A nanobody against a GST N-terminal domain-containing protein

The target is a GST N-terminal domain-containing protein from Actinomycetota, possibly just one domain of it. Its binding site combines loops rich in aromatic side chains, a short stretch of strand, and helices bearing charged residues.

Target sequence: MPKVVLYHAQGCHLCEKARAVLLETGQPFDEVDIAGDPQLEAAYREWLPVVEIDGERAFVYFVDPAAFRRKIAAQS

Starting nanobody: QLQLVESGGGLVQAGGSMRLSCAASGTIIDYFVGWHRQAPGKQRELVAKIYYEGAEYDDSVKGRFTISRDNTKNTVYLQMNSLKVEDTAVYYCAAANEYDQTNIYWGQGTQVTVSS

Predicted starting complex, target first:
Amino acid sequence: MPKVVLYHAQGCHLCEKARAVLLETGQPFDEVDIAGDPQLEAAYREWLPVVEIDGERAFVYFVDPAAFRRKIAAQS
Amino acid sequence: QLQLVESGGGLVQAGGSMRLSCAASGTIIDYFVGWHRQAPGKQRELVAKIYYEGAEYDDSVKGRFTISRDNTKNTVYLQMNSLKVEDTAVYYCAAANEYDQTNIYWGQGTQVTVSS
């Protein structure tokens, strides 16, 4: 089962949209709030929201539902 | 390979306006495009991004900057109004295909300098 992680921050409207997309697919995922962690801020802030699948960056800026479903299907 | 070329930067007084252009070597219809900037000694940061009909802005520029695109010219614009000294940076255009967002194309950057 693919491990999906959503990196987000408070006040990020596109992060809220990405979360909604992931919830609609029914795929389990973890959320990581990057605020206040210097390493996470440096790695993710510019690109939020960021979705990683099995530790590899899969989406930046925006999550397309169809593309997400295709990537998840390819991983199973 | 998509190539991006920024233009329109230069020197401008605080309170002034400037428009940046990002010309792409091919169609940008299925890309999302962002403007990023890096001030001296600072980490690069997102300024604005556009995907189809939606634009999003960093809070520091909201209400002053407008991102737009002309798909027939494969060009994305950043209209910058009410410029402040803290807007001084190299501005970069970045693009990612909606189907493979891990492969990001960058322009060379254009310098914007806002003097008081």
């Amino acid at each position: 089962m693919p491990k999906v992680v959503l990196y987000h921050a408070q006040g990020c409207h596109l992060c809220e949209k990405a979360r909604a997309v992931l919830l609609e697919t029914g795929q389990p995922f973890d959320e990581v709030d990057i605020a206040g962690d210097p390493q996470l801020e440096a790695a993710y802030r510019e690109w939020l929201p960021v979705v990683e699948i099995d530790g590899e960056r899969a989406f930046v800026y925006f999550v397309d539902p169809a593309a997400f479903r295709r990537k998840i299907a390819a991983q199973s | 390979q998509l190539q991006l070329v920024e233009s329109g930067g230069g020197l401008v007084q605080a309170g002034g306006s400037m428009r940046l252009s990002c010309a792409a070597s091919g169609t940008i219809i299925d890309y999302f495009v962002g403007w990023h900037r890096q001030a001296p000694g600072k980490q690069r940061e997102l300024v604005a991004k556009i995907y189809y009909e939606g634009a999003e802005y960093d809070d520091s520029v909201k209400g002053r900057f407008t991102i737009s695109r002309d798909n027939t010219k494969n060009t994305v614009y950043l209209q910058m109004n009410s410029l402040k000294v803290e807007d001084t940076a190299v501005y970069y255009c970045a693009a990612a295909n909606e189907y493979d967002q891990t492969n990001i194309y960058w322009g060379q950057g254009t310098q914007v300098t806002v003097s008081s």

Every structure and every effect on binding described here comes from computation, and none from experiment. Residues are numbered sequentially along each chain, not by an antibody convention.

At the start, the nanobody's framework meets target loop residues Glu46, Trp47 and Tyr61. Of its three complementarity-determining regions (CDRs), CDR1 touches target Val60 on the strand, CDR2 reaches the helix carrying target Leu14 and Lys17, and CDR3 lies along target Phe59 to Phe62. Each variant is made from, and compared with, the best design so far, called the working design.

1. Lysine 49 to tryptophan in CDR2 comes with glutamine 101 to tyrosine in CDR3. Lys49 touches target Leu14 and Tyr61 and hydrogen-bonds to the Leu48 backbone; Gln101 rests on target Phe59 and bonds to the backbone of Val60 and Phe62. The modelled interface deteriorates. No reliable binding arrangement emerges, perhaps because bulky rings fit poorly where slender polar side chains reach the target's backbone.

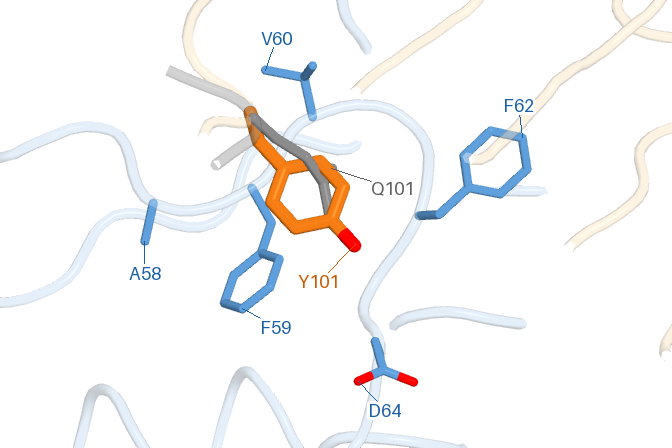
Glutamine 101 to tyrosine near target Phe59, Val60 and Phe62, with the old side chain gray, the new one orange and target residues blue. These views use one predicted model apiece and draw its polar contacts as dashes; only those that persist from model to model count as bonds in the text.

2. Two CDR3 mutations, glutamine 101 to leucine and isoleucine 104 to lysine, alter the backbone-bonding glutamine and a residue lying against target Trp47. The pair is predicted to diminish binding, and the nanobody's placement becomes uncertain. Leucine's side chain cannot form hydrogen bonds, and lysine brings charge to a nonpolar contact; either could be responsible.

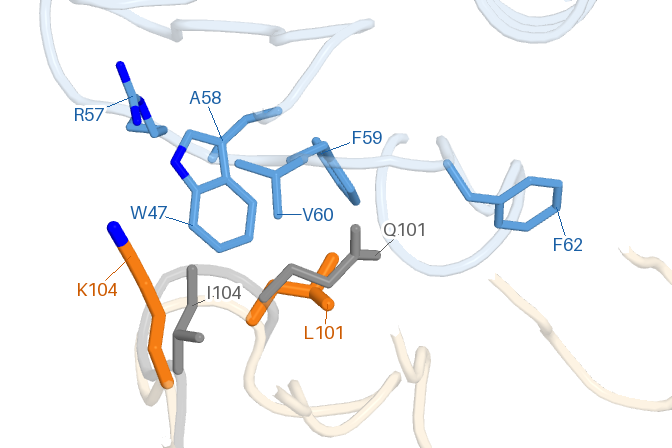
Glutamine 101 to leucine and isoleucine 104 to lysine, overlaid on the earlier pose, near target Trp47 and Phe59.

3. This variant takes tyrosine 51 to phenylalanine in CDR2 and isoleucine 104 to phenylalanine. The original residues touch target Phe62 and Trp47, respectively. The modelled interface deteriorates, leaving no dependable contacts to inspect. The lost hydroxyl may matter, or a ring may fit poorly beside Trp47.

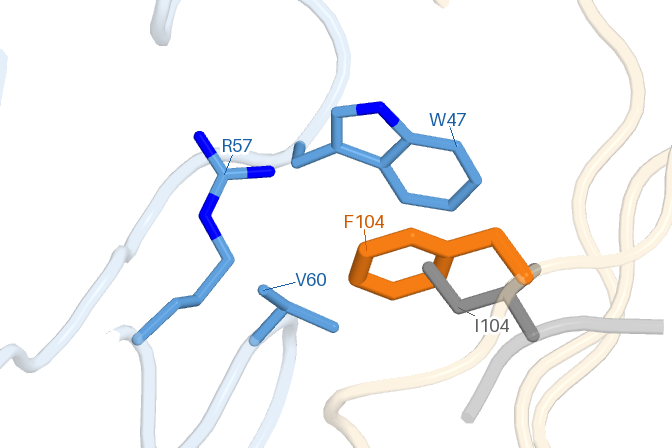
Isoleucine 104 to phenylalanine beside target Trp47, Arg57 and Val60.

4. Tyrosine 51 to leucine replaces the ring against target Phe62, while threonine 102 to serine trims a CDR3 residue that grazes target Arg57 and Ala58. Predicted binding diminishes, and the complex has no trustworthy geometry. Since Thr102 makes so little contact, losing the aromatic ring seems the likelier cause.

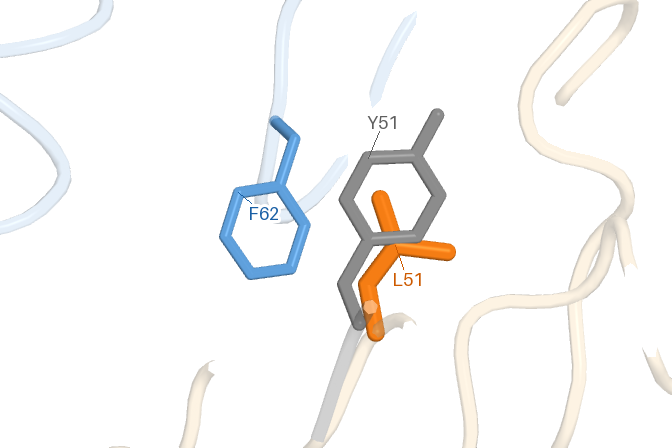
Tyrosine 51 to leucine next to target Phe62.

5. Glutamine 101 to methionine and threonine 102 to isoleucine make two residues along the target strand nonpolar. Together they are predicted to diminish binding. New contacts cannot be assigned, but methionine has roughly glutamine's reach without its amide, which suggests that the backbone hydrogen bonds matter.

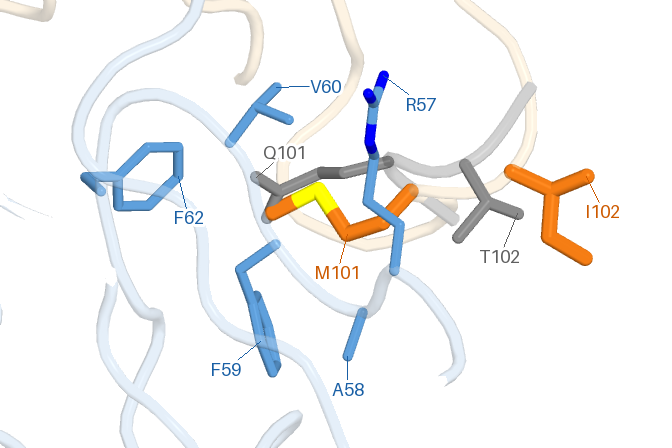
Glutamine 101 to methionine and threonine 102 to isoleucine along target Arg57 to Val60.

6. Glutamate 56 to isoleucine in CDR2 accompanies glutamate 98 to phenylalanine in CDR3. Glu56 touches target Leu14 and forms a salt bridge with Lys17, whereas Glu98 only brushes target Ala67. Predicted binding is essentially unchanged, so the working design stays. In a shifted pose, Ile56 keeps the Leu14 contact without the salt bridge, Phe98 meets target Phe62, and binder Asp100 pairs with target Lys71. Lost framework contacts with target Tyr61 may offset the gains.

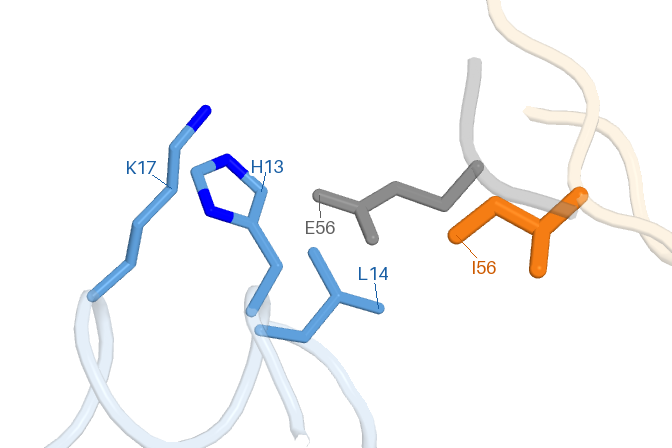
Glutamate 56 to isoleucine by target His13, Leu14 and Lys17.

7. Glutamate 56 to leucine removes the charge facing target Lys17, and glutamine 101 to valine removes the amide facing the target backbone. The modelled interface deteriorates, with no settled arrangement. Because a similar nonpolar residue at 56 is tolerated in variant 6, suspicion falls on Val101.

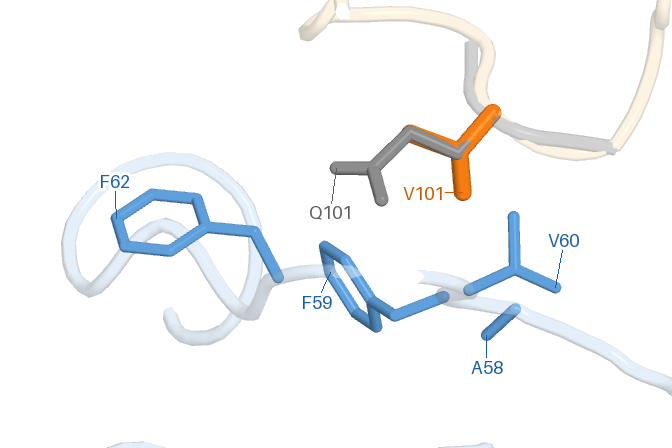
Glutamine 101 to valine, overlaid on the earlier pose, near target Phe59, Val60 and Phe62.

8. Glutamate 56 to aspartate shortens the partner of target Lys17, and isoleucine 104 to leucine reshapes a partner of target Trp47. These mutations are predicted to diminish binding. The nanobody cannot be placed reliably, so contacts offer no explanation. Even conservative substitutions change reach and branching.

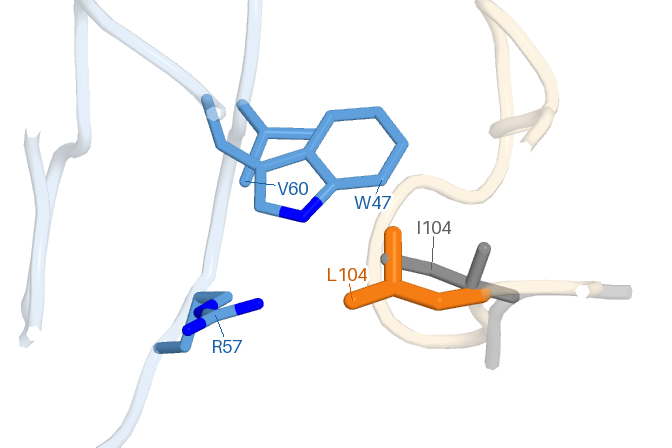
Isoleucine 104 to leucine near target Trp47, Arg57 and Val60.

9. Phenylalanine 32 to leucine in CDR1 and tyrosine 99 to valine in CDR3 replace rings touching target Val60 and Arg70, respectively. The modelled interface holds about level, and neither mutation is kept. The nanobody shifts, bringing Leu32 against target Leu14, Tyr61 and Phe62. Val99 finds no steady partner, and binder His36, Leu46 and Lys49 stop packing against Tyr61, so gains and losses plausibly cancel.

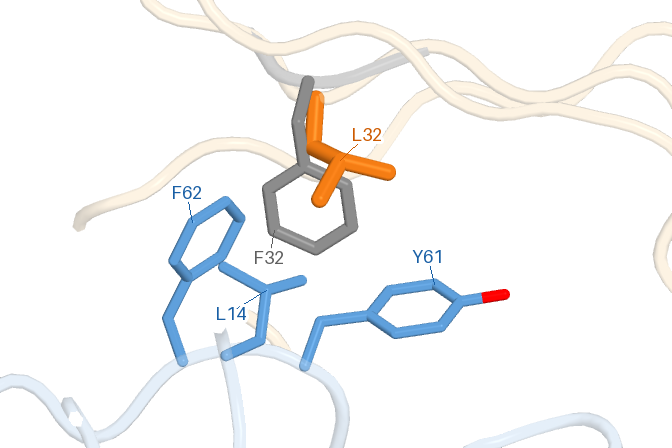
Phenylalanine 32 to leucine among target Leu14, Tyr61 and Phe62, with the old binder overlaid on the new pose.

10. Glycine 54 to aspartate joins glutamate 56 to aspartate, both in CDR2. Gly54 has no steady contact, while Glu56 meets target Leu14 and Lys17. The modelled interface improves, and this becomes the working design. Asp54 lies against target Phe62, and Asp56 touches Leu14 and hydrogen-bonds to its backbone. A short carboxylate may suit the exposed backbone at the start of this helix, although variant 8 shows that Asp56 does not guarantee a gain.

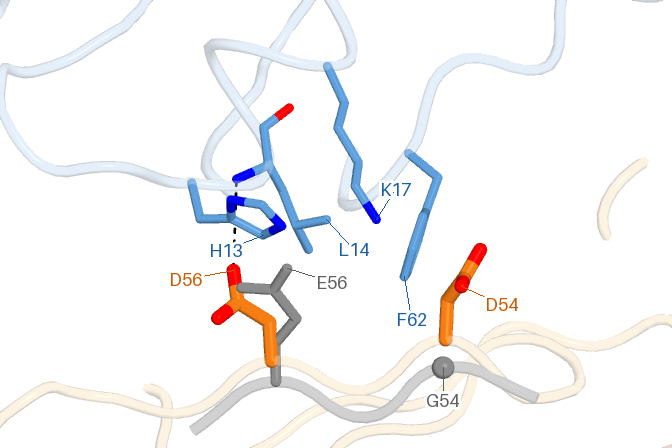
Glycine 54 to aspartate and glutamate 56 to aspartate near target His13, Leu14, Lys17 and Phe62.

11. Aspartate 54 to tyrosine changes the residue against target Phe62, and alanine 94 to methionine extends a CDR3 residue that scarcely reaches target Tyr61. Binding is predicted to diminish. Tyr54 meets target Lys17 and Met94 meets target Trp47 and Tyr61, but binder His36 and Lys49 lose their packing against Tyr61 and Phe62, respectively. The added bulk may displace more useful contacts.

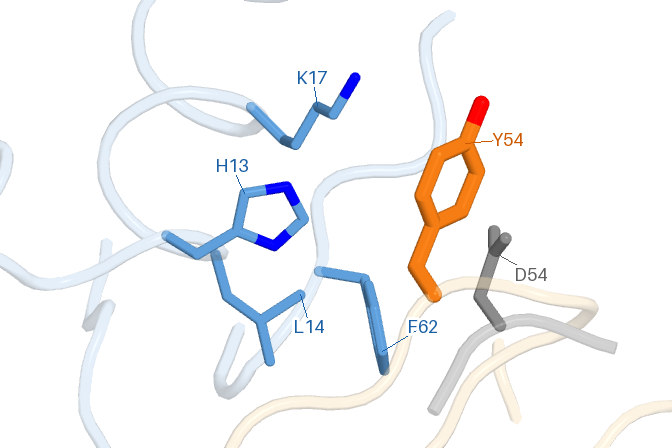
Aspartate 54 to tyrosine near target Leu14, Lys17 and Phe62.

12. Aspartate 54 to glutamine and isoleucine 104 to phenylalanine enlarge the residues against target Phe62 and Trp47. The modelled interface deteriorates, and its geometry is uncertain. Phe104 also appears in variant 3, hinting that it fits poorly, though the lost charge at 54 could contribute.

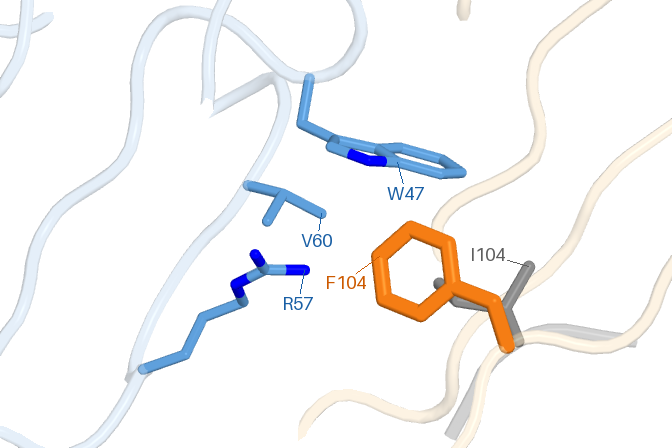
Isoleucine 104 to phenylalanine with target Trp47, Arg57 and Val60.

13. Within CDR1, phenylalanine 32 to leucine is paired with glycine 34 to arginine. In the working design, Phe32 rests on target Tyr61 and Phe62, and Gly34 just grazes Tyr61. Predicted binding diminishes sharply, and no credible pose remains. Leu32 is tolerated in variant 9, so the likelier problem is a long, charged arginine where there is little room.

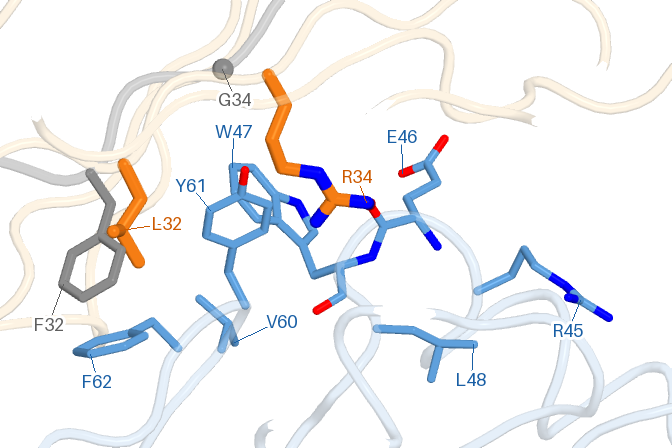
Phenylalanine 32 to leucine and glycine 34 to arginine near target Glu46, Trp47, Tyr61 and Phe62.

14. Alanine 96 to valine and glutamate 98 to arginine change two CDR3 residues that lack steady target contacts. The pair is predicted to boost binding and is carried forward. Val96 nestles against target Val60 and Tyr61, while Arg98 forms a salt bridge with target Asp64. Filling a nonpolar gap and presenting a complementary charge may both help, but their contributions cannot be separated.

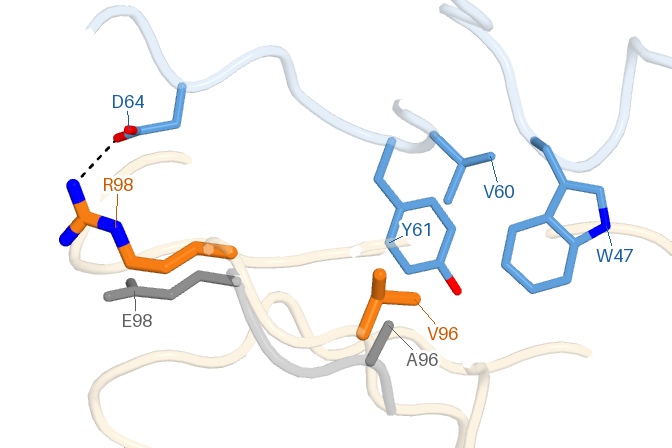
Alanine 96 to valine and glutamate 98 to arginine near target Val60, Tyr61 and Asp64.

15. Glycine 34 to alanine adds a methyl near target Tyr61. Lysine 49 to phenylalanine replaces a residue that touches target Leu14, Tyr61 and Phe62 and bonds to the Leu48 backbone. Predicted binding barely changes, and the working design stands. Ala34 contacts Tyr61, and Phe49 keeps the packing without the hydrogen bond. Binder His36 loses its bond to target Glu46 while binder Thr102 gains one to target Arg57, suggesting an even trade overall.

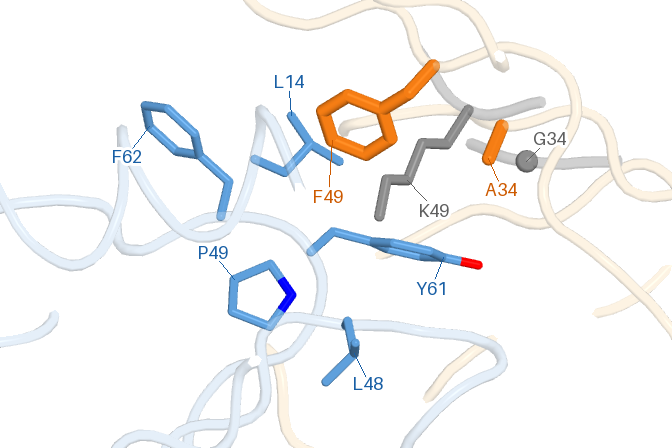
Glycine 34 to alanine and lysine 49 to phenylalanine among target Leu14, Leu48, Tyr61 and Phe62.

16. Lysine 49 to methionine removes the group bonded to target Leu48, and tyrosine 99 to glutamine changes a residue that now makes a backbone hydrogen bond with target Arg70. The modelled interface deteriorates. Met49 still touches target Leu14 and Tyr61 but not Phe62, and Gln99 hardly reaches Arg70. The pose shifts, separating binder His36 from target Glu46. Since Phe49 does without the Leu48 bond, these wider losses seem the better explanation.

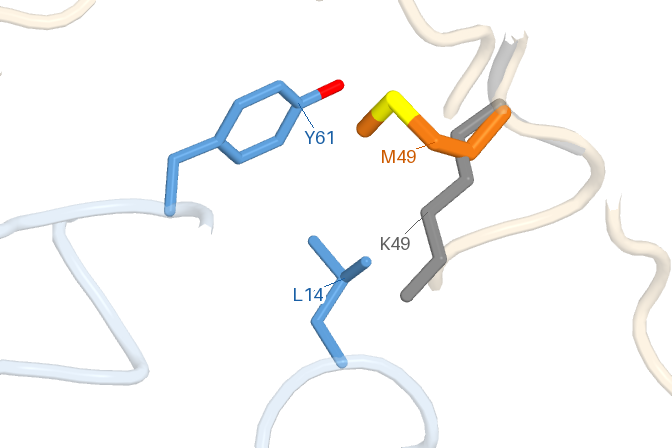
Lysine 49 to methionine by target Leu14 and Tyr61, with the old binder overlaid on the new pose.

17. Glycine 34 to proline and tyrosine 99 to histidine alter the residues next to target Tyr61 and Arg70. The modelled interface deteriorates severely. Pro34 touches Tyr61, but binder His36 and Leu46 no longer pack there. His99 hydrogen-bonds to target Asp64, while binder Arg98 loses its salt bridge. Proline may distort the binder's backbone, and histidine may compete for Asp64.

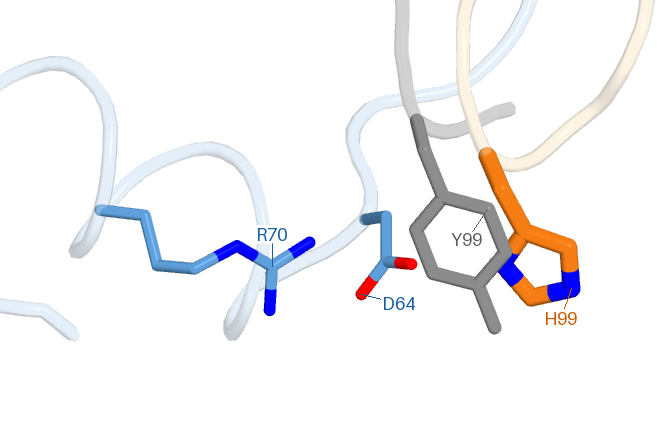
Tyrosine 99 to histidine near target Asp64 and Arg70.

18. Phenylalanine 32 to glycine removes the ring against target Tyr61 and Phe62, and tyrosine 99 to serine shrinks the residue bonded to target Arg70. This variant is predicted to boost binding greatly and becomes the working design. Both new residues make only glancing contact. Elsewhere, binder Asp54 settles against target Leu14 and Lys17, and binder Ala55 gains a backbone hydrogen bond with target His13, though binder Leu46 leaves Tyr61. Removing bulk may let CDR2 sit closer to the helix.

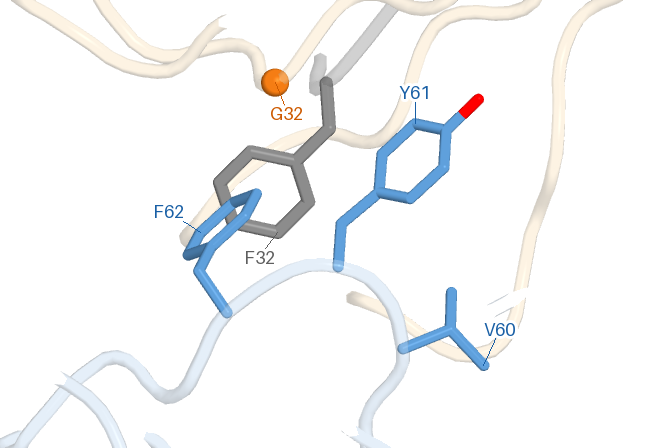
Phenylalanine 32 to glycine beside target Val60, Tyr61 and Phe62.

Variant 18 is the best overall, with a confidently modelled interface and far better predicted binding than the start. It carries Gly32, Asp54, Asp56, Val96, Arg98 and Ser99.

Final nanobody: QLQLVESGGGLVQAGGSMRLSCAASGTIIDYGVGWHRQAPGKQRELVAKIYYEDADYDDSVKGRFTISRDNTKNTVYLQMNSLKVEDTAVYYCAAVNRSDQTNIYWGQGTQVTVSS

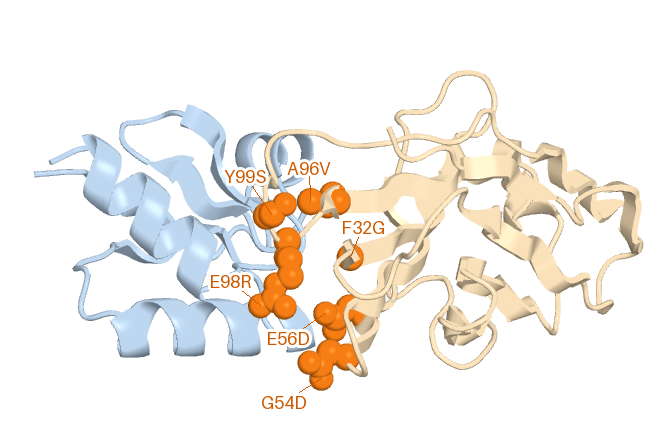
The final complex, with the target pale blue, the binder pale orange and side chains that differ from the start as orange spheres.

The predictions favor a binder that covers the target's nonpolar center, Val60, Tyr61 and Phe62, without crowding it. Compact Val96 and aromatic Tyr51 supply packing there, and binder Ile104 and Trp106 cover target Trp47. Binder Gln101 offers an amide to the target backbone. Every variant replacing Tyr51, Gln101 or Ile104 fares worse, although none tests a mutation alone.

Around that center, the predictions favor complementary polar groups: short acids at binder 54 and 56 for the target helix from His13 to Lys17, arginine at 98 for target Asp64, and framework His36 and Arg44 for target Glu46. Binder position 49 suits lysine, with phenylalanine tolerated in one pairing, and positions 32 and 99 do best when made very small together. The models discourage arginine or proline at 34, nonpolar replacements at 101, and added bulk that gains local contacts at the expense of established ones around target Tyr61.